Nanobody mutations against a GIY-YIG domain-containing protein

The binder, a nanobody (VHH), covered a surface made of a helix, the neighbouring strands and the loop leading into that helix. This surface belonged to the target, a GIY-YIG domain-containing protein from Alphaproteobacteria. All structures and binding effects here were computed, and none was measured.

Target sequence: MDTKSSIGSDGKVQKTNIQTGRDLIKSQIPLLPQKPGVYRMLDEGGNVLYVGKAVNLKKRVVSYTKPERISQRILRMVSETRKLEIITTHTEVEALLLESNLIKQFKPRFNVLLRDDKSFAQYIFTRR

Starting nanobody: QVQLVESGGGLVRTGGSLRLSCAASGSDLSIVMVKWYRQAPGLQREWIATILIDGATAYASSVEGRFTGSRENEETVYLYLNNLEPEDTAVYYCEVLDAESFRLYWGQGTQVTVSS

Backbone model:
């Protein structure tokens, strides 16, 4: 049960930031469609932290709120997240291509830190 | 305010060609994706093409091989319509995604009429 941290949780600053990011993401889930698309996470200053794609946007975003399913690097990203924005697409191919272009444009810190080029390279080889 | 204008439609004979353009204006636009749709009278709007800022394209099977999208510059995208058939008659729309705002914008459409 992730509620807003009280003022007495000051000894766990990183834990408080994780709760803030998780609560923000949880608040958006009812608004998310079960459709393919692209999402982005922004920090407090409006900087793009991460761009991702999904076959099902709602299911993908839910996974970020489940602490047992995310790594320490993803927890750090969640702790900095203050805004979530999405765009639906008609196809998974569009989502893949759009994600690639947004990553090239914004070079989000967490795409660099979390990046595995295998998924993009696999797309190139399997779709052509 | 973002303003989109499609142009280049008109009347053409079967087998003819047209070039549609989608031009966007507005402060600080960063257009990352342009989609083309068409809507014939009485039918649902149909996705036909997607053009990304890096030149990557995707097409619906109904137009693949006949239609070609290209990016002219940061503000203008073209859709080349070749070997037109009467069933291509429709109003053609562009939709753009602005990367900075993460918002979608639509134009008013341009009419394409293909006579037999």
């Amino acid at each position: 049960m992730d509620t807003k941290s009280s003022i007495g949780s000051d000894g766990k600053v990183q834990k408080t930031n994780i709760q803030t990011g998780r609560d923000l993401i949880k608040s958006q889930i009812p608004l998310l469609p079960q459709k393919p698309g692209v999402y982005r996470m922004l920090d407090e200053g409006g900087n793009v932290l991460y761009v991702g794609k999904a076959v099902n946007l709602k299911k993908r975003v839910v996974s970020y709120t489940k602490p047992e399913r995310i790594s320490q690097r993803i927890l750090r990203m969640v702790s900095e997240t203050r805004k979530l924005e999405i765009i639906t697409t008609h196809t998974e191919v569009e989502a893949l291509l759009l994600e690639s272009n947004l990553i090239k444009q914004f070079k989000p810190r967490f795409n660099v830190l979390l990046r595995d080029d295998k998924s993009f390279a696999q797309y190139i080889f399997t779709r052509r | 305010q973002v303003q989109l204008v499609e142009s280049g439609g008109g009347l053409v004979r079967t087998g003819g060609s047209l070039r549609l353009s989608c031009a966007a204006s507005g402060s600080d636009l960063s257009i990352v994706m342009v989609k083309w749709y068409r809507q014939a009278p009485g039918l649902q709007r149909e996705w036909i093409a997607t053009i990304l800022i890096d030149g990557a394209t995707a097409y619906a099977s109904s137009v693949e091989g006949r239609f070609t999208g290209s990016r002219e510059n940061e503000e203008t995208v073209y859709l080349y319509l070749n070997n037109l058939e009467p069933e291509d008659t429709a109003v053609y729309y562009c939709e753009v995604l602005d990367a900075e705002s993460f918002r979608l914008y639509w134009g008013q459409g341009t009419q394409v009429t293909v006579s037999s």

Residues are numbered sequentially along each chain, without an antibody numbering scheme. Mutations always refer to the binder. Each candidate was made from the best design so far, called the parent, and compared with it.

Candidate 1. T50->K, in CDR2, was predicted to weaken binding greatly. The threonine had hydrogen-bonded to target E94. Despite its complementary charge, the lysine lay against target F125 instead, and binder K35, Y37 and W47 each lost an interaction with target H90. New packing by binder M33 and F102 did not compensate, which suggests that the long, charged chain unsettled this patch. The starting design remained the parent.

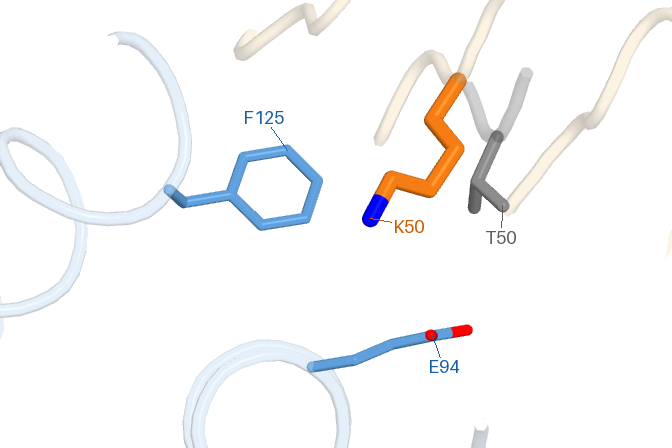
T50->K with target E94 and F125; in the close-ups, the old side chain is gray, the new one orange and the target's residues blue. The close-ups each come from a single predicted structure, whose polar contacts are dashed; a bond that most other predictions lack is treated as absent in the text.

Candidate 2. With D54->E + L97->M + L104->D, in CDR2 and CDR3, predicted affinity was far lower. Binder E54 kept the salt bridge to target K104 but lost the hydrogen bond to target N101. Binder M97 packed on target I87 and L98, as the leucine had, while binder D104 gave up the hydrophobic contact with I87. Either loss could have mattered, and all three mutations were dropped.

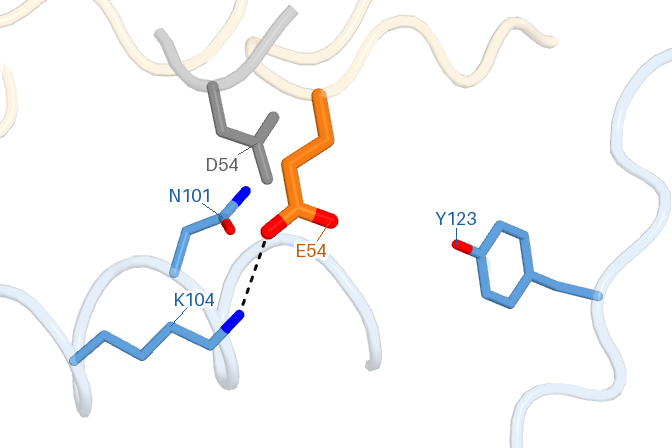
D54->E with target N101, K104 and Y123.

Candidate 3. F102->H, in CDR3, made the design much less likely to bind, by the model, and was discarded. The phenylalanine had rested against target R40, E85, I86, I87 and L102, bridging the strands and the helix. The variant could not be placed reliably on the target. A smaller, more polar ring was probably a poor match for this partly hydrophobic site.

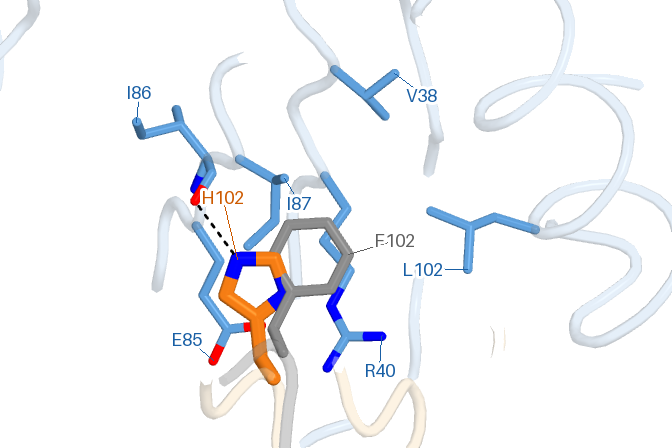
F102->H with target V38, R40, E85, I86, I87 and L102.

Candidate 4. D54->N + A99->S + E100->R was predicted to be tolerated, with no clear change. In CDR2, binder N54 only grazed target N101, losing the hydrogen bond to it and the salt bridge to target K104. In CDR3, binder S99 added a hydrogen bond to target Q105, and binder R100 no longer packed on target F106. Both CDR3 positions kept their backbone hydrogen bonds to target R40. Gains and losses may have cancelled, and the parent stayed.

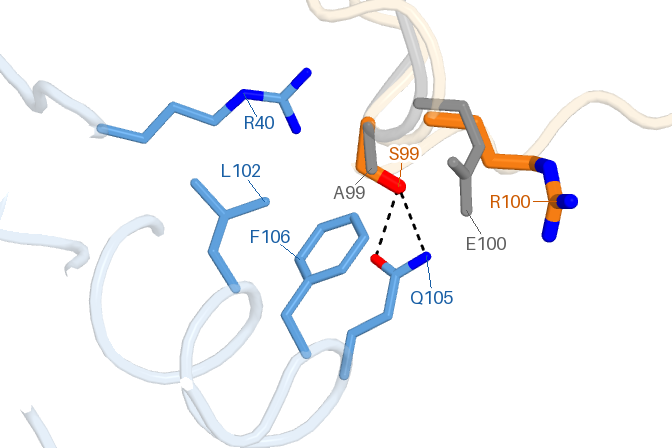
A99->S + E100->R with target R40, L102, Q105 and F106.

Candidate 5. K35->Q, in CDR1, lowered predicted affinity. The lysine had packed on target H90, whereas the shorter, neutral glutamine made only glancing contact with H90 and E94. Binder D54 also lost its hydrogen bond to target N101. Reach and positive charge seemed useful near the acidic E94, and the lysine was retained.

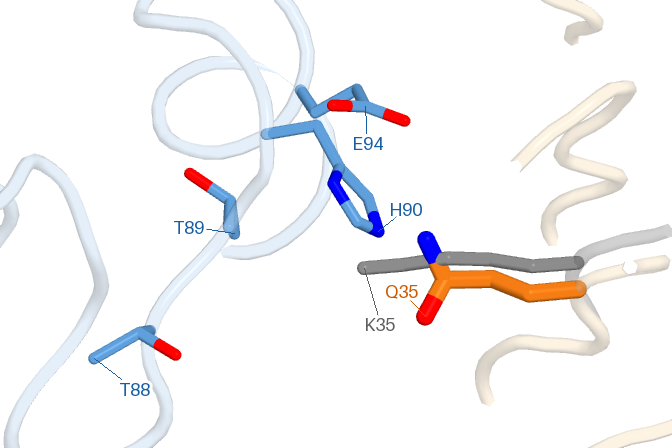
K35->Q with target T88, T89, H90 and E94.

Candidate 6. The CDR3 mutation S101->R was predicted to be damaging and was not kept. The serine had only brushed target R40 and E85, and the arginine only brushed R40. However, binder E100 lost its backbone hydrogen bond to R40 and its packing on target F106, and binder V32 came away from target L98. A bulky positive group beside R40 may have displaced the loop.

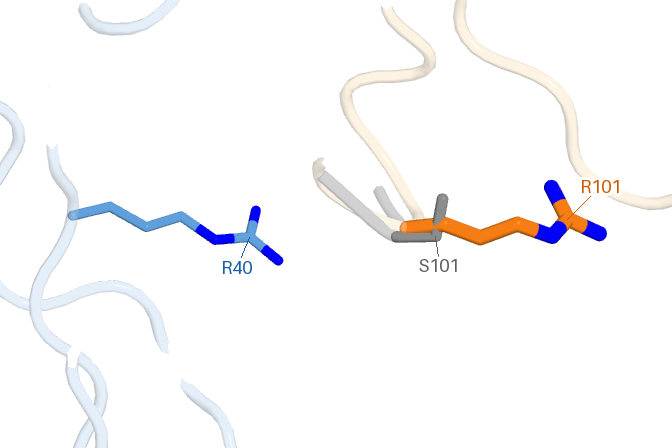
S101->R with target R40.

Candidate 7. T50->V was predicted to strengthen binding and became the parent. Valine, similar to threonine in size but nonpolar, packed on target E94 in place of the hydrogen bond. Binder K35 stopped packing on target H90, and in this design it formed a salt bridge with E94. Removing the hydroxyl may have left the carboxylate freer to pair with the lysine.

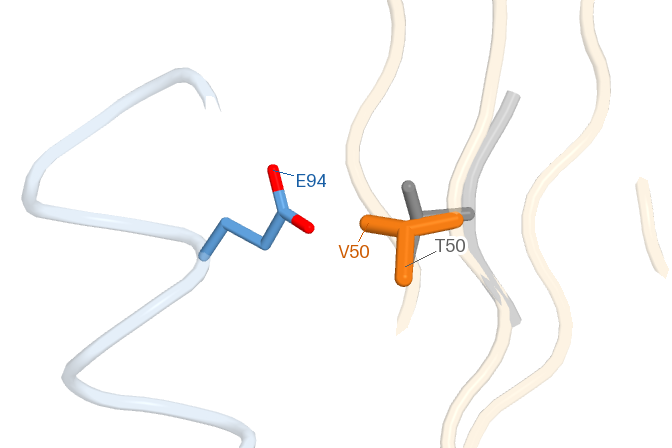
T50->V with target E94.

Candidate 8. A design with L52->I + D54->Q + L104->F was predicted to bind far more weakly. In CDR2, binder I52 still touched target L97 and L98 but exchanged target N101 for E94. Binder Q54 lost all of the aspartate's steady contacts with target N101 and K104, and binder I53 also left N101. In CDR3, binder F104 kept the contact with target I87. The release of N101 was a plausible cause, though no single mutation could be blamed. None was carried forward.

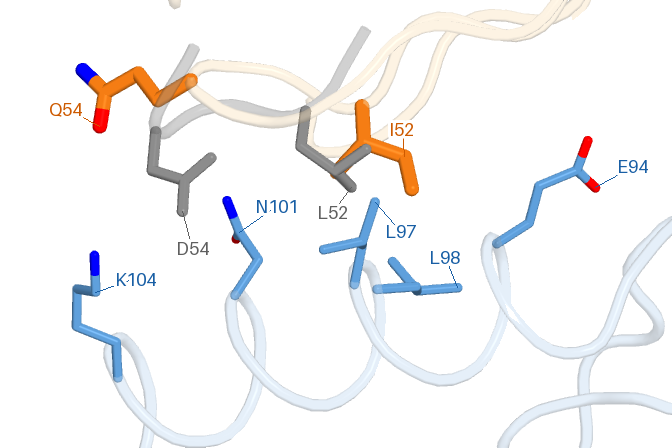
L52->I + D54->Q with target E94, L97, L98, N101 and K104.

Candidate 9. L97->R, in CDR3, was predicted to be severely damaging and was rejected. The binder's leucine had sat against target I87 and L98, and with arginine there was no dependable model of the complex. Burying a charge between these hydrophobic side chains would be expected to be costly.

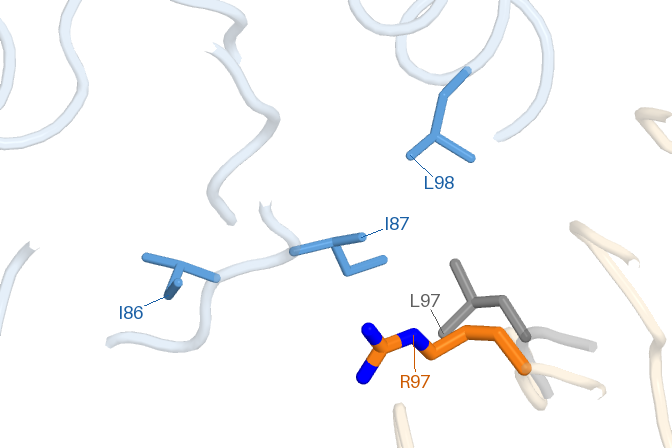
L97->R with target I86, I87 and L98.

Candidate 10. After F102->Y, the design was less likely to bind, by the model. The tyrosine kept the packing on target R40, E85, I86 and I87 and added a hydrogen bond to the backbone of target V38, but it lost target L102. Accommodating the hydroxyl may have drawn the ring away from the helix. Phenylalanine stayed.

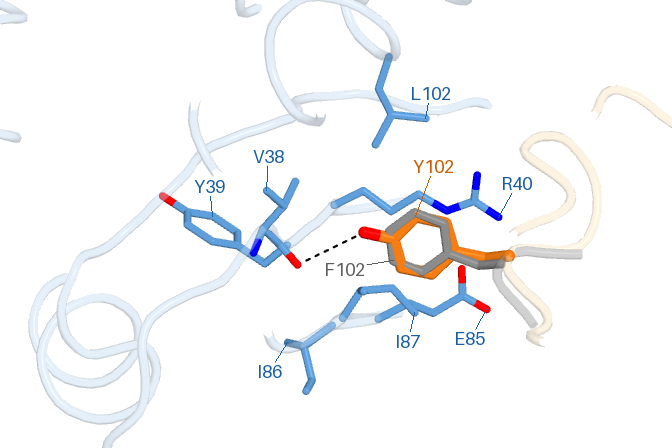
F102->Y with target V38, Y39, R40, E85, I86, I87 and L102.

Candidate 11. S30->E + K35->R + V50->L gave higher predicted affinity, and all three mutations entered the parent. In CDR1, binder E30 hydrogen-bonded to target Q105, as the serine had. Binder R35 kept the salt bridge to target E94 and added a hydrogen bond to the backbone of target T88, while binder L50 packed on E94 like the valine. Binder V32 and E100 lost packing on target L98 and F106, respectively. The arginine's new bond was a possible source of the gain, but this candidate alone could not separate the mutations.

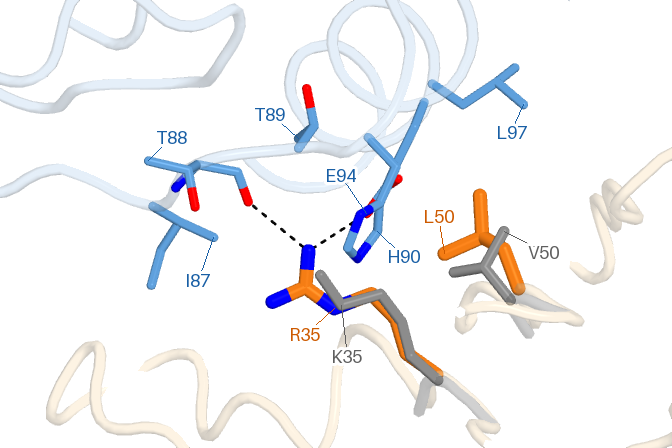
K35->R + V50->L with target I87, T88, T89, H90, E94 and L97.

Candidate 12. E30->D + D54->E + L97->F was predicted to weaken binding sharply and was set aside. Binder D30 still hydrogen-bonded to target Q105. Binder E54 kept its backbone bond to target N101 and its salt bridge to target K104, but lost the side-chain bond to N101. Binder F97 extended the leucine's packing to target L102, and binder R35 gained contact with target H90. These changes did little to explain so large a drop.

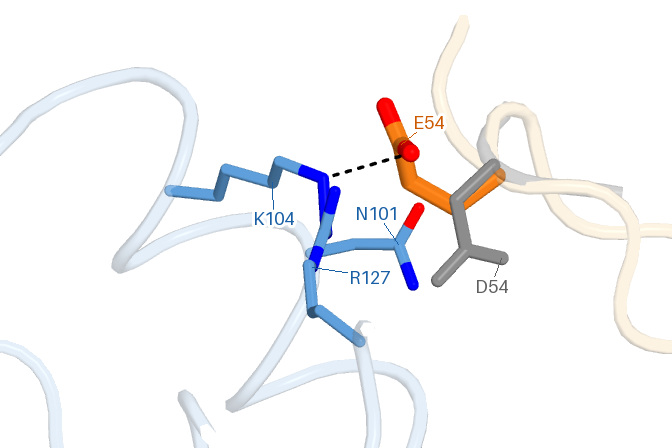
D54->E with target N101, K104 and R127.

Candidate 13. A58->V, in CDR2, left predicted affinity essentially unchanged. The alanine had no steady contact with the target, and the valine just grazed target V93 and L97. The position apparently lay at the rim, where a little extra bulk mattered little. The parent was retained.

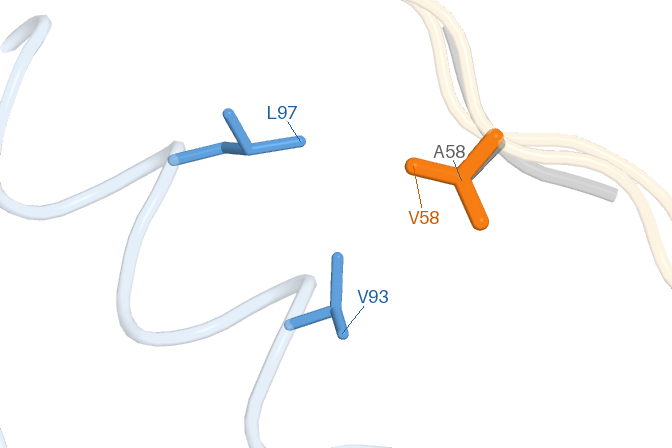
A58->V with target V93 and L97.

Candidate 14. I53->V + L97->Q + F102->G yielded a design far less likely to bind, by the model, with no trustworthy placement on the target. In the parent, binder I53 had packed on target N101, binder L97 on target I87 and L98, and binder F102 across the strands and helix. Stripping hydrophobic surface from CDR3 was a likely cause, although the effects could not be separated. The set was discarded.

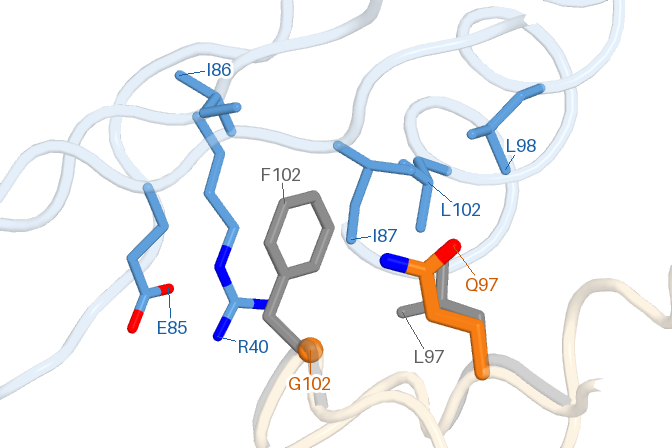
F102->G + L97->Q, with the variant laid onto the earlier design's pose, beside target R40, E85, I86, I87, L98 and L102.

Candidate 15. With the reversion R35->K, the design was predicted to bind more weakly. The arginine's hydrogen bond to the target T88 backbone and its salt bridge to target E94 gave way to faint contacts with T88, H90 and E94. This isolated a benefit of arginine in this parent, probably because its broad guanidinium group could engage both partners at once. R35 stayed.

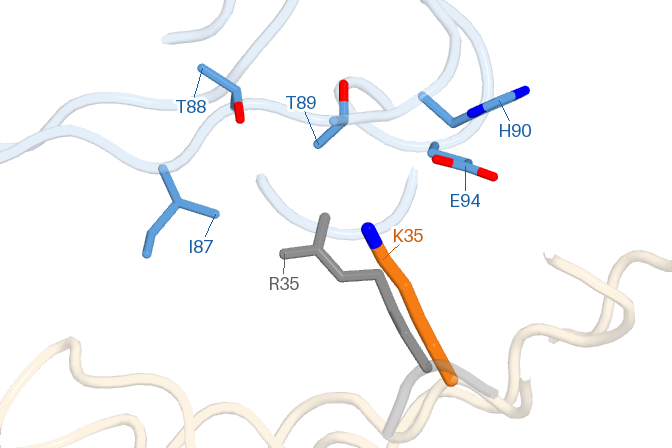
R35->K with target I87, T88, T89, H90 and E94.

Candidate 16. F102->T brought a large fall in predicted affinity and was not adopted. The threonine hydrogen-bonded to target R40 and E85 and packed on E85 and I87, but it no longer reached target I86 or L102. As with tyrosine, new polar bonds did not appear to repay lost hydrophobic contact.

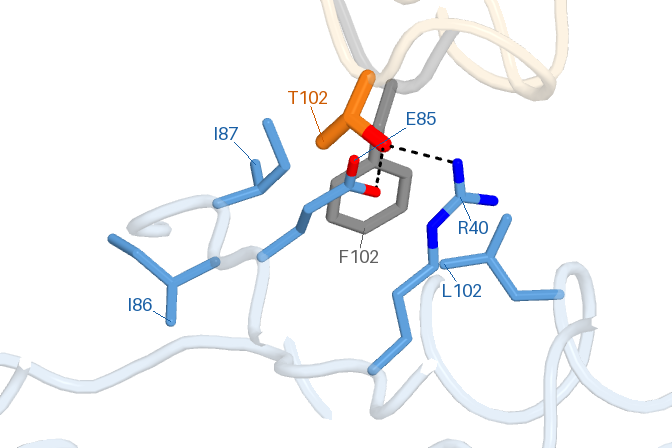
F102->T with target R40, E85, I86, I87 and L102.

Candidate 17. L50->T was predicted to be advantageous and became the parent. The threonine packed on target E94, as the leucine had, and restored the hydrogen bond to it. Binder V32 regained target L98, binder R35 packed on target H90, and binder W47 touched target T91. The smaller side chain may have let the surfaces settle together. Valine had outdone threonine alongside binder S30 and K35, so the preference here may depend on the rest of the design.

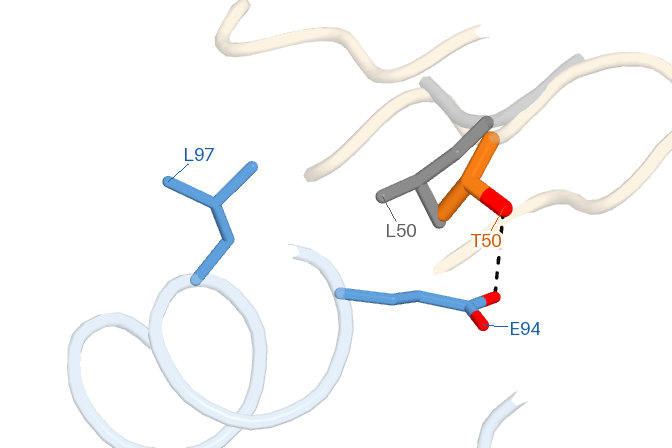
L50->T with target E94 and L97.

Candidate 18. E100->F, in CDR3, made no appreciable difference to predicted binding, and the parent stood. Both residues hydrogen-bonded to target R40 through their backbone, and the ring added no steady packing. The position appeared to contribute mainly through its main chain.

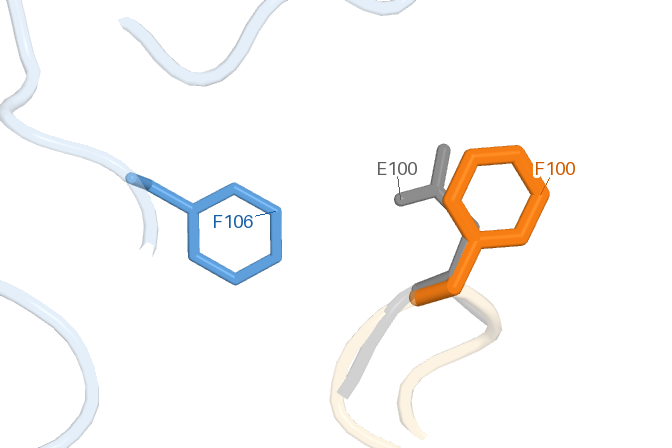
E100->F with target F106.

The best design overall was candidate 17, which differed from the start by S30->E + K35->R, with position 50 back at threonine. It was predicted to bind far more tightly than the starting nanobody, and its interface was modelled with confidence.

Final nanobody: QVQLVESGGGLVRTGGSLRLSCAASGSDLEIVMVRWYRQAPGLQREWIATILIDGATAYASSVEGRFTGSRENEETVYLYLNNLEPEDTAVYYCEVLDAESFRLYWGQGTQVTVSS

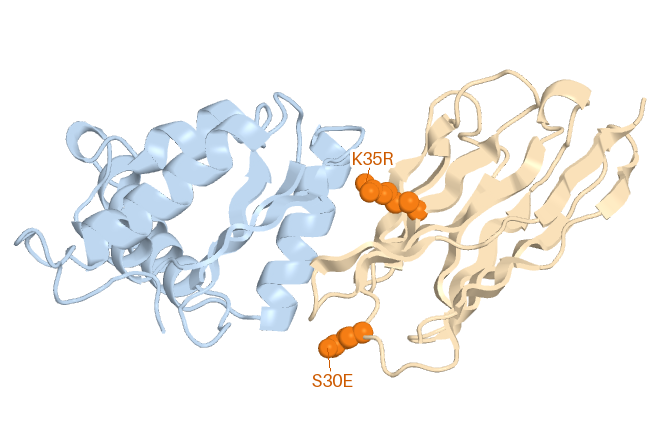
The whole final complex, with the target in pale blue, the binder in pale orange and the side chains that differ from the start as orange spheres.

On this target, the predictions favored a hydrophobic CDR3 core, with binder L97 against target I87 and L98 and binder F102 spanning the strands and target L102. Histidine, tyrosine and threonine at binder position 102 each lowered predicted affinity, as did arginine at 97. Binder V32, M33 and L52 covered the helix, L104 touched target I87, and framework residues Y37 and W47 met target H90, although none was tested alone.

Around target T88 and E94, the predictions favored arginine at binder position 35 and a compact residue at 50, threonine in the final context. Binder E30 hydrogen-bonded to target Q105, but its own contribution was never isolated. Aspartate at binder position 54 engaged target N101 and K104; its replacements all came with other mutations, and no such set improved predicted binding. Binder positions 58 and 100 tolerated the changes tried. The predictions argued against lysine at binder position 50, arginine at 101, and trading the core's hydrophobic packing for hydrogen bonds.